Mutations in a minibinder against CheW

The target is the chemotaxis protein CheW from Peribacillus tepidiphilus: MAKQLVIQVGQVEFGISINHVISIEKMVTPSPLPLMPEYFMGLVDIRQKIVPLIDMNGILYNKKTKITDNTRLVIIDIDNLPIALIVDEAKEIIIIDSQEIKPLQSLLTTDTSFFEGVVRLNHRLVSLIDIKKLLNGLTNLEQIREQVSLYQS

The starting minibinder is: MSELEMIRKALKKQKSYNTEEAEKLVKEAYEEYKDDYVGELGMTDEELIEELAILLESYVEENGGKIKDLDDFEKLVDNSYNVYKYFKEN

Computed backbone of the complex, before any changes:
């Protein structure tokens, strides 16, 4: 049995393991930085820590999230680097059995290796992603880590 | 039902880990966090114990079947509290 946080990103509901989730926060205005990838919105202060703010619509769809009253930051821990993810909504926690996951990766390219499969919930499909693999696959992750280090104090 | 019986029941529902070490960790986390989960979030004692057993199994699976560091498990429990509190308040 595994717990997943269901998030809305664009038209798709994604599930991410709760094991990587630190907290869910309301949107805050970031401090932007020059010469960073377009999905990098800047640095934010979350509970007295400097955290990089990354747009999930930027990563998945090469688009910017439209900010609404439902917009949330999901704070993820990646190898002791907290990262704030902008999502269109943080919807619920679900419990899944691995037997309920329908595999999808055998039909996809290596660009989607972070997809773990799909789960049906009544009239909804939730796409399960390995958020750690997705974020570690970003080519600019070390650049982001360096910027956080410069401003952390 | 006694606290130990509840812990053993919850761990038996999990497929990959059911040892004395697991029982001890769930008991310690339950004592540490019950004021937060039961007192503030309104869970029952059994609901919290089941939650801790699920979190422990997930932690063990991600760490290659081993319990490496109690502080890492407690951090996971603390983070989970923040997520549940968010959904209770929103």

All structures and binding outcomes here are computational predictions, and none has been measured.

The first design is Ser16Gly/Leu55Met/Asp69Ser. Binder Ser16 and Asp69 lie in loops without lasting target contact, while Leu55, on helix 3, grazes target Ile18 and Asn19. The combination is predicted to be severely damaging, and the starting design stays. No reliable binding mode emerges, and so little original contact does not explain so large a loss.

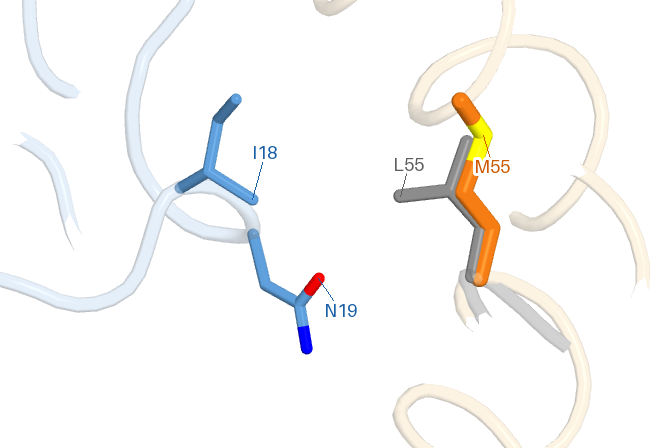
Leu55Met overlaid on the earlier pose near target Ile18 and Asn19, with the old side chain gray, the new one orange and target residues blue. Throughout, dashed lines are the polar contacts of just the one model drawn; the discussion ignores those that don't recur across predictions.

In Glu62Thr/Leu76His/Val83Asp, Glu62 on helix 3 starts out hydrogen-bonded to target Asn19. On helix 4, Leu76 rests against the same asparagine, and Val83 against target Ile18, Val21 and Ile93. This design is predicted to bind far worse and is dropped. The binder cannot be placed with confidence. Burying aspartate among aliphatic side chains is a plausible cause, though the other mutations may contribute.

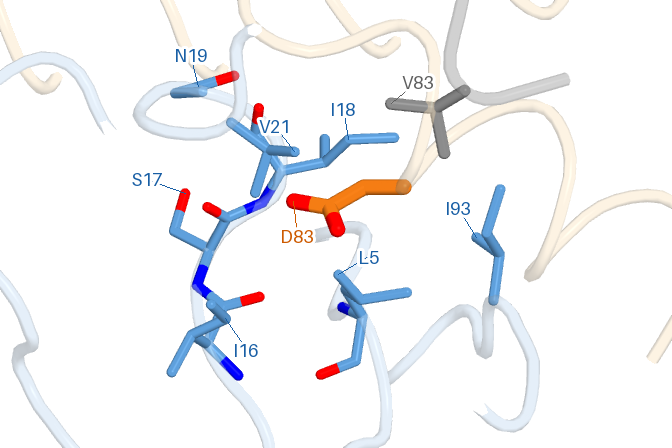
Val83Asp overlaid on the earlier pose near target Ile18, Val21 and Ile93.

Glu62Asn alone changes the residue that leans on and hydrogen-bonds to target Asn19. The predicted effect is deleterious, so glutamate stays. Asn62 hardly reaches Asn19, and binder Asn82 loses contact with target Ser23. The shorter, neutral side chain probably bridges the gap to the target less well.

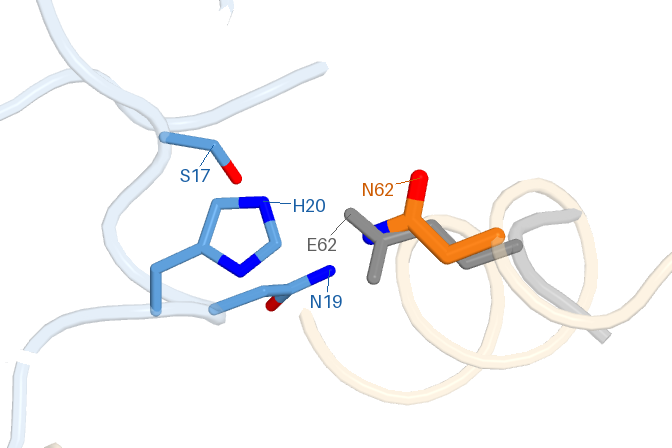
Glu62Asn beside target Ser17, Asn19 and His20.

Glu51Asn/Glu62Pro/Tyr86Asp alters Glu62 along with helix 3's Glu51, which forms a salt bridge with target Lys3, and helix 4's Tyr86, which contacts target Ile24 and hydrogen-bonds to Arg72. The set is predicted to destabilize the complex greatly and is discarded. No dependable complex is found. Losing the charge pair, losing the ring and putting proline in a helix could each be responsible.

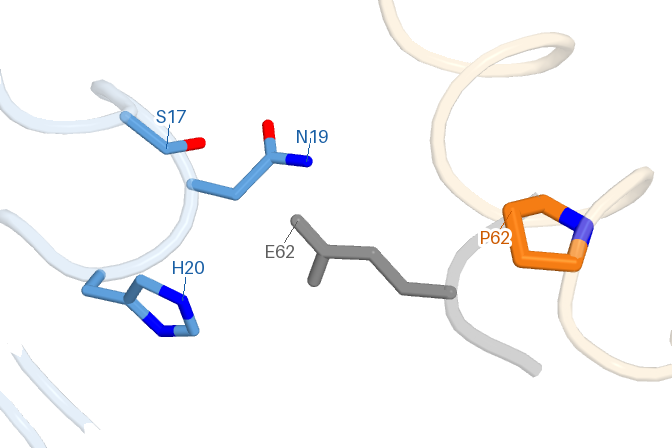
Glu62Pro overlaid on the earlier pose near target Ser17, Asn19 and His20.

Next comes Asp69Ser/Leu76Ile/Tyr84Glu. Asp69 has no regular partner, Leu76 touches target Asn19, and Tyr84, on helix 4, hydrogen-bonds to target Lys3 and lies against Ile93. Predicted to be advantageous, this becomes the best design so far, and all three mutations carry forward. Ser69 stays clear of the target, Ile76 keeps the Asn19 contact, and Glu84 forms a salt bridge with Lys3 while still touching Ile93. Binder Ile54 shifts from Lys3 to target Met1, Ala2 and Ile95, and Glu62 exchanges Asn19 for target Ser17. The added charge pair is an appealing explanation, but this design does not isolate it.

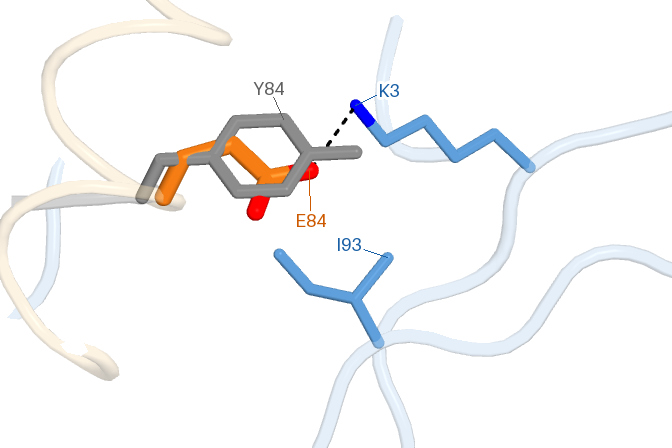
Tyr84Glu with target Lys3 and Ile93.

Glu51Arg/Asn79Tyr/Phe87Asp involves Glu51, paired with target Lys3, and two helix 4 residues. Asn79 touches target Ile22, and Phe87 nestles among target Leu5, Ile24, Ala90, Lys91, Glu92 and Ile93. The prediction is much worse binding, and the set is rejected. The binder's placement becomes uncertain. Arginine would face a like charge and aspartate would occupy a largely nonpolar site, either of which could be costly.

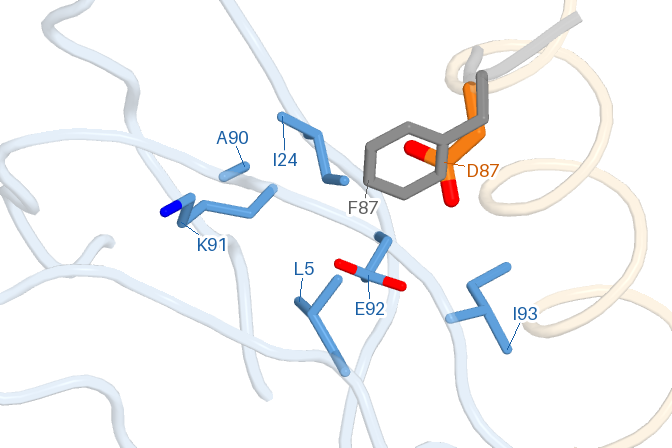
Phe87Asp overlaid on the earlier pose near target Leu5, Ile24 and Ile93.

In Tyr59Arg/Glu62Gln/Glu84Gln, the original Tyr59 on helix 3 brushes target Asn19, Glu62 hydrogen-bonds to target Ser17, and Glu84 contacts target Lys3 and Ile93. Together the mutations are predicted to be deleterious and are not kept. Arg59 remains marginal, and Gln62 retains the Ser17 bond while touching Asn19. Gln84 scarcely meets either partner, and binder Ser80, on helix 4, loses a hydrogen bond to Lys3. The weakened hold on this lysine seems to outweigh new contacts, including a salt bridge from binder Lys75 to target Asp77.

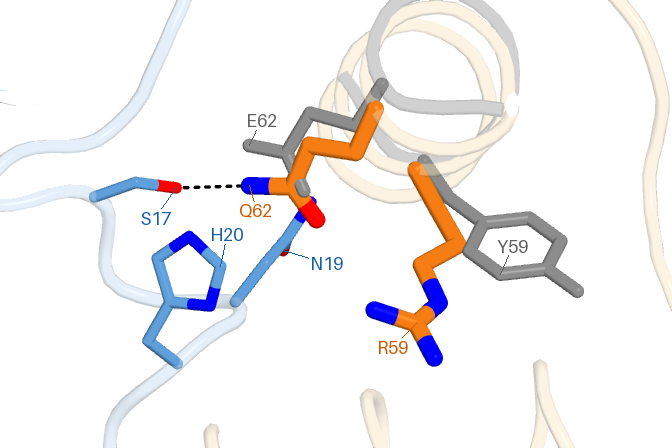
Glu62Gln and Tyr59Arg near target Ser17, Asn19 and His20.

Glu84Trp changes only the glutamate that pairs with target Lys3 and touches Ile93. It is predicted to be strongly destabilizing, so Glu84 remains. Tryptophan lies against both residues, but the salt bridge and the Ser80 hydrogen bond disappear, and binder Ile54 slips from target Ala2 back to Lys3. Nonpolar contact apparently cannot replace the charge here, and the bulky ring may add strain.

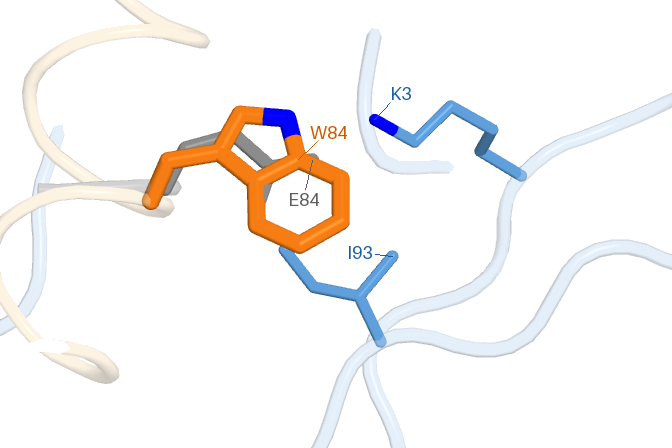
Glu84Trp with target Lys3 and Ile93.

Lys15Leu/Asn79Met/Val83Trp/Phe87Arg changes a loop lysine that skims target Ser98, the asparagine against target Ile22, and the valine and phenylalanine that both meet target Ile93 and nearby hydrophobic residues. The design is predicted to be highly damaging and is set aside. It yields no trustworthy arrangement of the two chains. Tryptophan may be too large for the valine's space and arginine too polar for the phenylalanine's, but their effects cannot be separated.

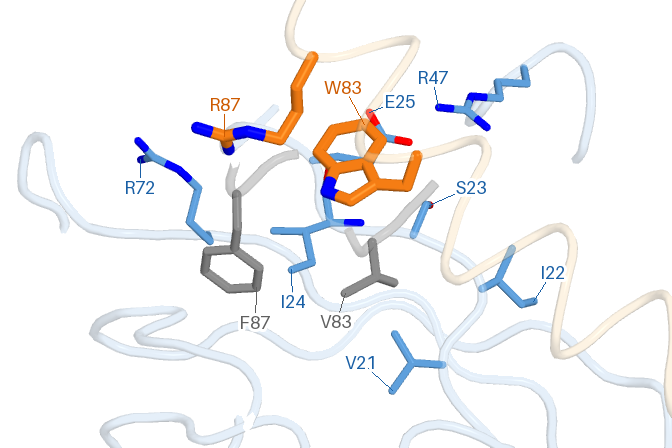
Val83Trp and Phe87Arg overlaid on the earlier pose near target Val21, Ile22, Ile24 and Arg72.

Glu51Met/Leu55Phe/Ser58Pro lies wholly on helix 3. Glu51 pairs with target Lys3, Leu55 makes a backbone hydrogen bond to target Asn19, and Ser58 lightly touches target Met1, Ala2 and Asn19. The complex is predicted to be less stable, leaving the best design so far unchanged. Met51 touches Lys3 without a salt bridge, Phe55 reaches Lys3 and Ile18 but lacks the backbone bond, and Pro58 only grazes Asn19. Binder Glu62 and Ser80 also lose their hydrogen bonds. These polar losses, perhaps with a helix distorted by proline, probably account for the decline.

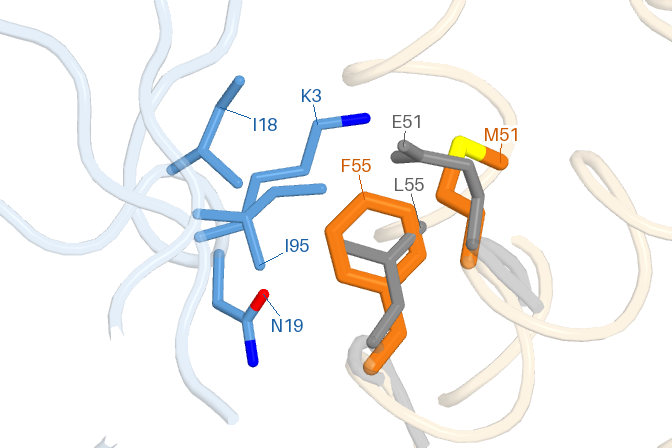
Leu55Phe and Glu51Met near target Lys3, Ile18, Asn19 and Ile95.

Leu55Ser shrinks the residue whose backbone bonds to target Asn19. It is predicted to bind worse and is not retained. Serine has only glancing contact with target Lys3 and Asn19, and the backbone bond and the Ser80 bond both go. Binder Ser58 gains a hydrogen bond to Asn19 and binder Lys15 a salt bridge to target Asp97, but these do not compensate. A larger side chain may be needed to seat the helix.

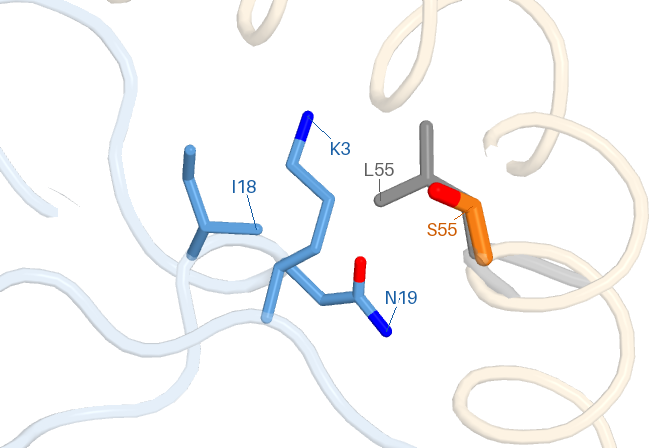
Leu55Ser with target Lys3, Ile18 and Asn19.

Glu84Leu returns to the glutamate beside target Lys3 and Ile93. This mutation is predicted to be deleterious and is dropped. Leucine keeps the Ile93 contact, but neither it nor binder Ser80 engages Lys3. Taken with glutamine and tryptophan, it suggests that negative charge is what matters at position 84.

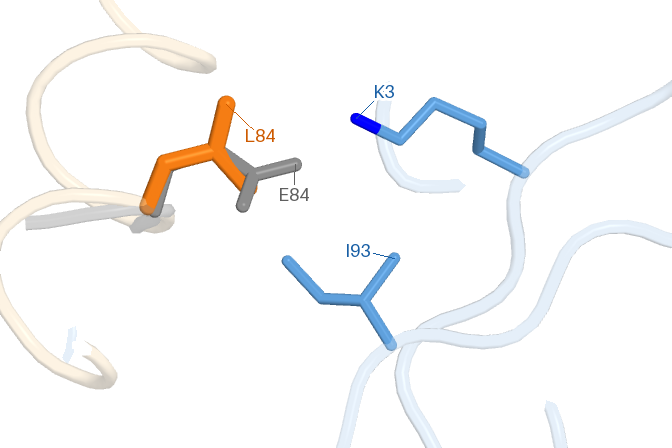
Glu84Leu with target Lys3 and Ile93.

Leu55Met now appears alone, replacing the leucine whose backbone bonds to target Asn19. It is predicted to be beneficial and gives the new best design so far. Methionine preserves that bond and adds contact with target Lys3 and Ile18. Binder Glu51 gains contact with target Ile95, and Glu62 moves its hydrogen bond from target Ser17 to His20. A long, flexible side chain seems to fill this space without disturbing the polar contacts. The first design's loss therefore probably came from its other mutations or its different background.

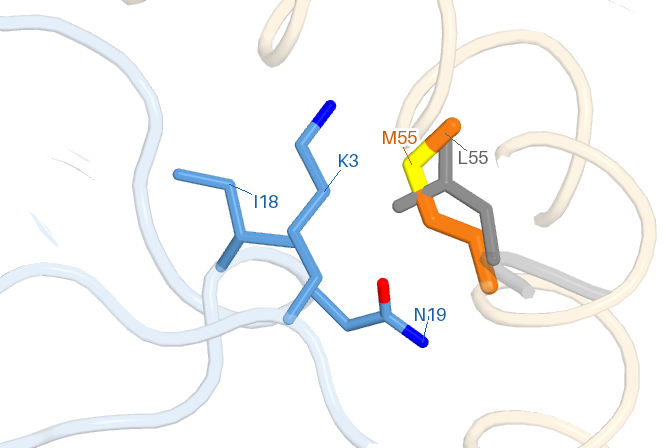
Leu55Met with target Lys3, Ile18 and Asn19.

Lys27Leu/Glu40Asp/Glu57Asn/Lys68Pro changes two residues on helix 2, one on helix 3 and one in a loop, none in sustained contact with the target. The set is predicted to stabilize the complex, and all four are adopted. The new residues also stay off the target, and the only added interaction is a normally unfavorable approach of binder Glu62 to target Asp130. The contacts do not explain the gain, which may come from the binder's own fold.

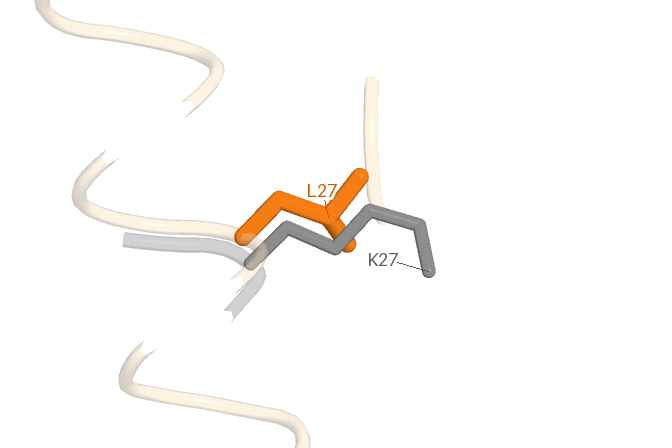
Lys27Leu, with no target residue close enough to be drawn.

Phe87Asn replaces the ring lying among target Leu5, Ile24, Ile93 and the strand from Ala90 to Glu92. The mutation is predicted to be severely deleterious, and phenylalanine stays. No convincing bound arrangement remains. Since even an uncharged polar residue has this effect on its own, the site probably needs a large hydrophobic group.

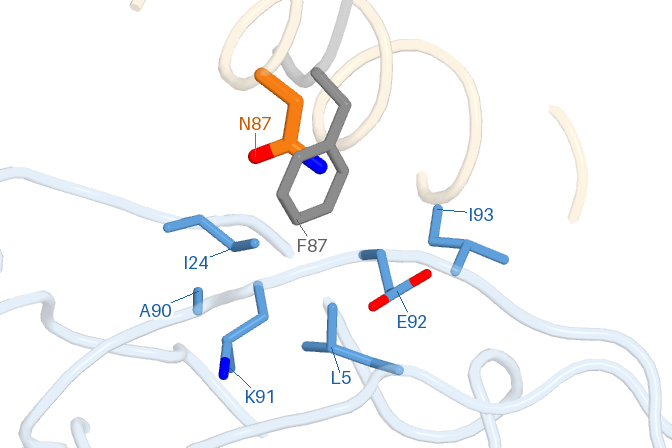
Phe87Asn overlaid among target Leu5, Ile24, Ala90, Lys91, Glu92 and Ile93.

The best design overall carries Lys27Leu/Glu40Asp/Leu55Met/Glu57Asn/Lys68Pro/Asp69Ser/Leu76Ile/Tyr84Glu. It has a confidently modelled interface and is predicted to bind far better than the start. Its sequence is: MSELEMIRKALKKQKSYNTEEAEKLVLEAYEEYKDDYVGDLGMTDEELIEELAIMLNSYVEENGGKIPSLDDFEKIVDNSYNVEKYFKEN

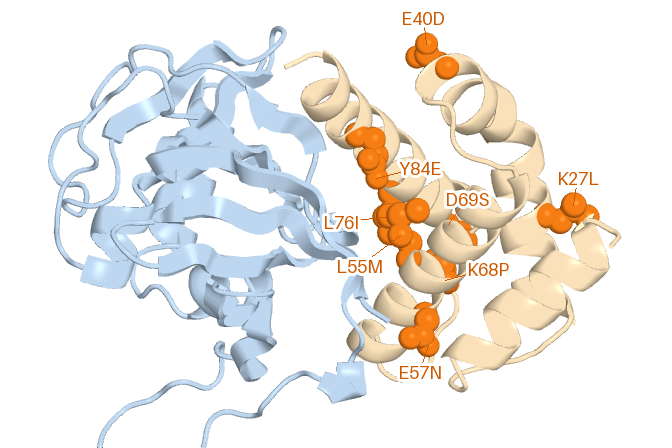
The whole final complex, with the target pale blue, the binder pale orange and side chains that differ from the start as orange spheres.

Against CheW, the predictions favor a binder whose helices 3 and 4 cover a hydrophobic patch and surround target Lys3. They favor phenylalanine at binder position 87, against target Leu5, Ile24 and Ile93, and acidic or hydrogen-bonding partners for Lys3 from Glu84, Glu51 and Ser80. Position 55 does best with flexible, nonpolar methionine, and position 62 prefers glutamate to asparagine. Ile54, Ile76, Asn79, Val83 and Tyr86 complete the interface, although their individual importance, like that of Glu51 and Ser80, is not isolated. The predictions disfavor a polar residue at 87, an uncharged one at 84 and a small polar one at 55. On evidence from combined mutations only, they also argue against charge or bulk at 83, losing the acid at 51, and proline within helix 3.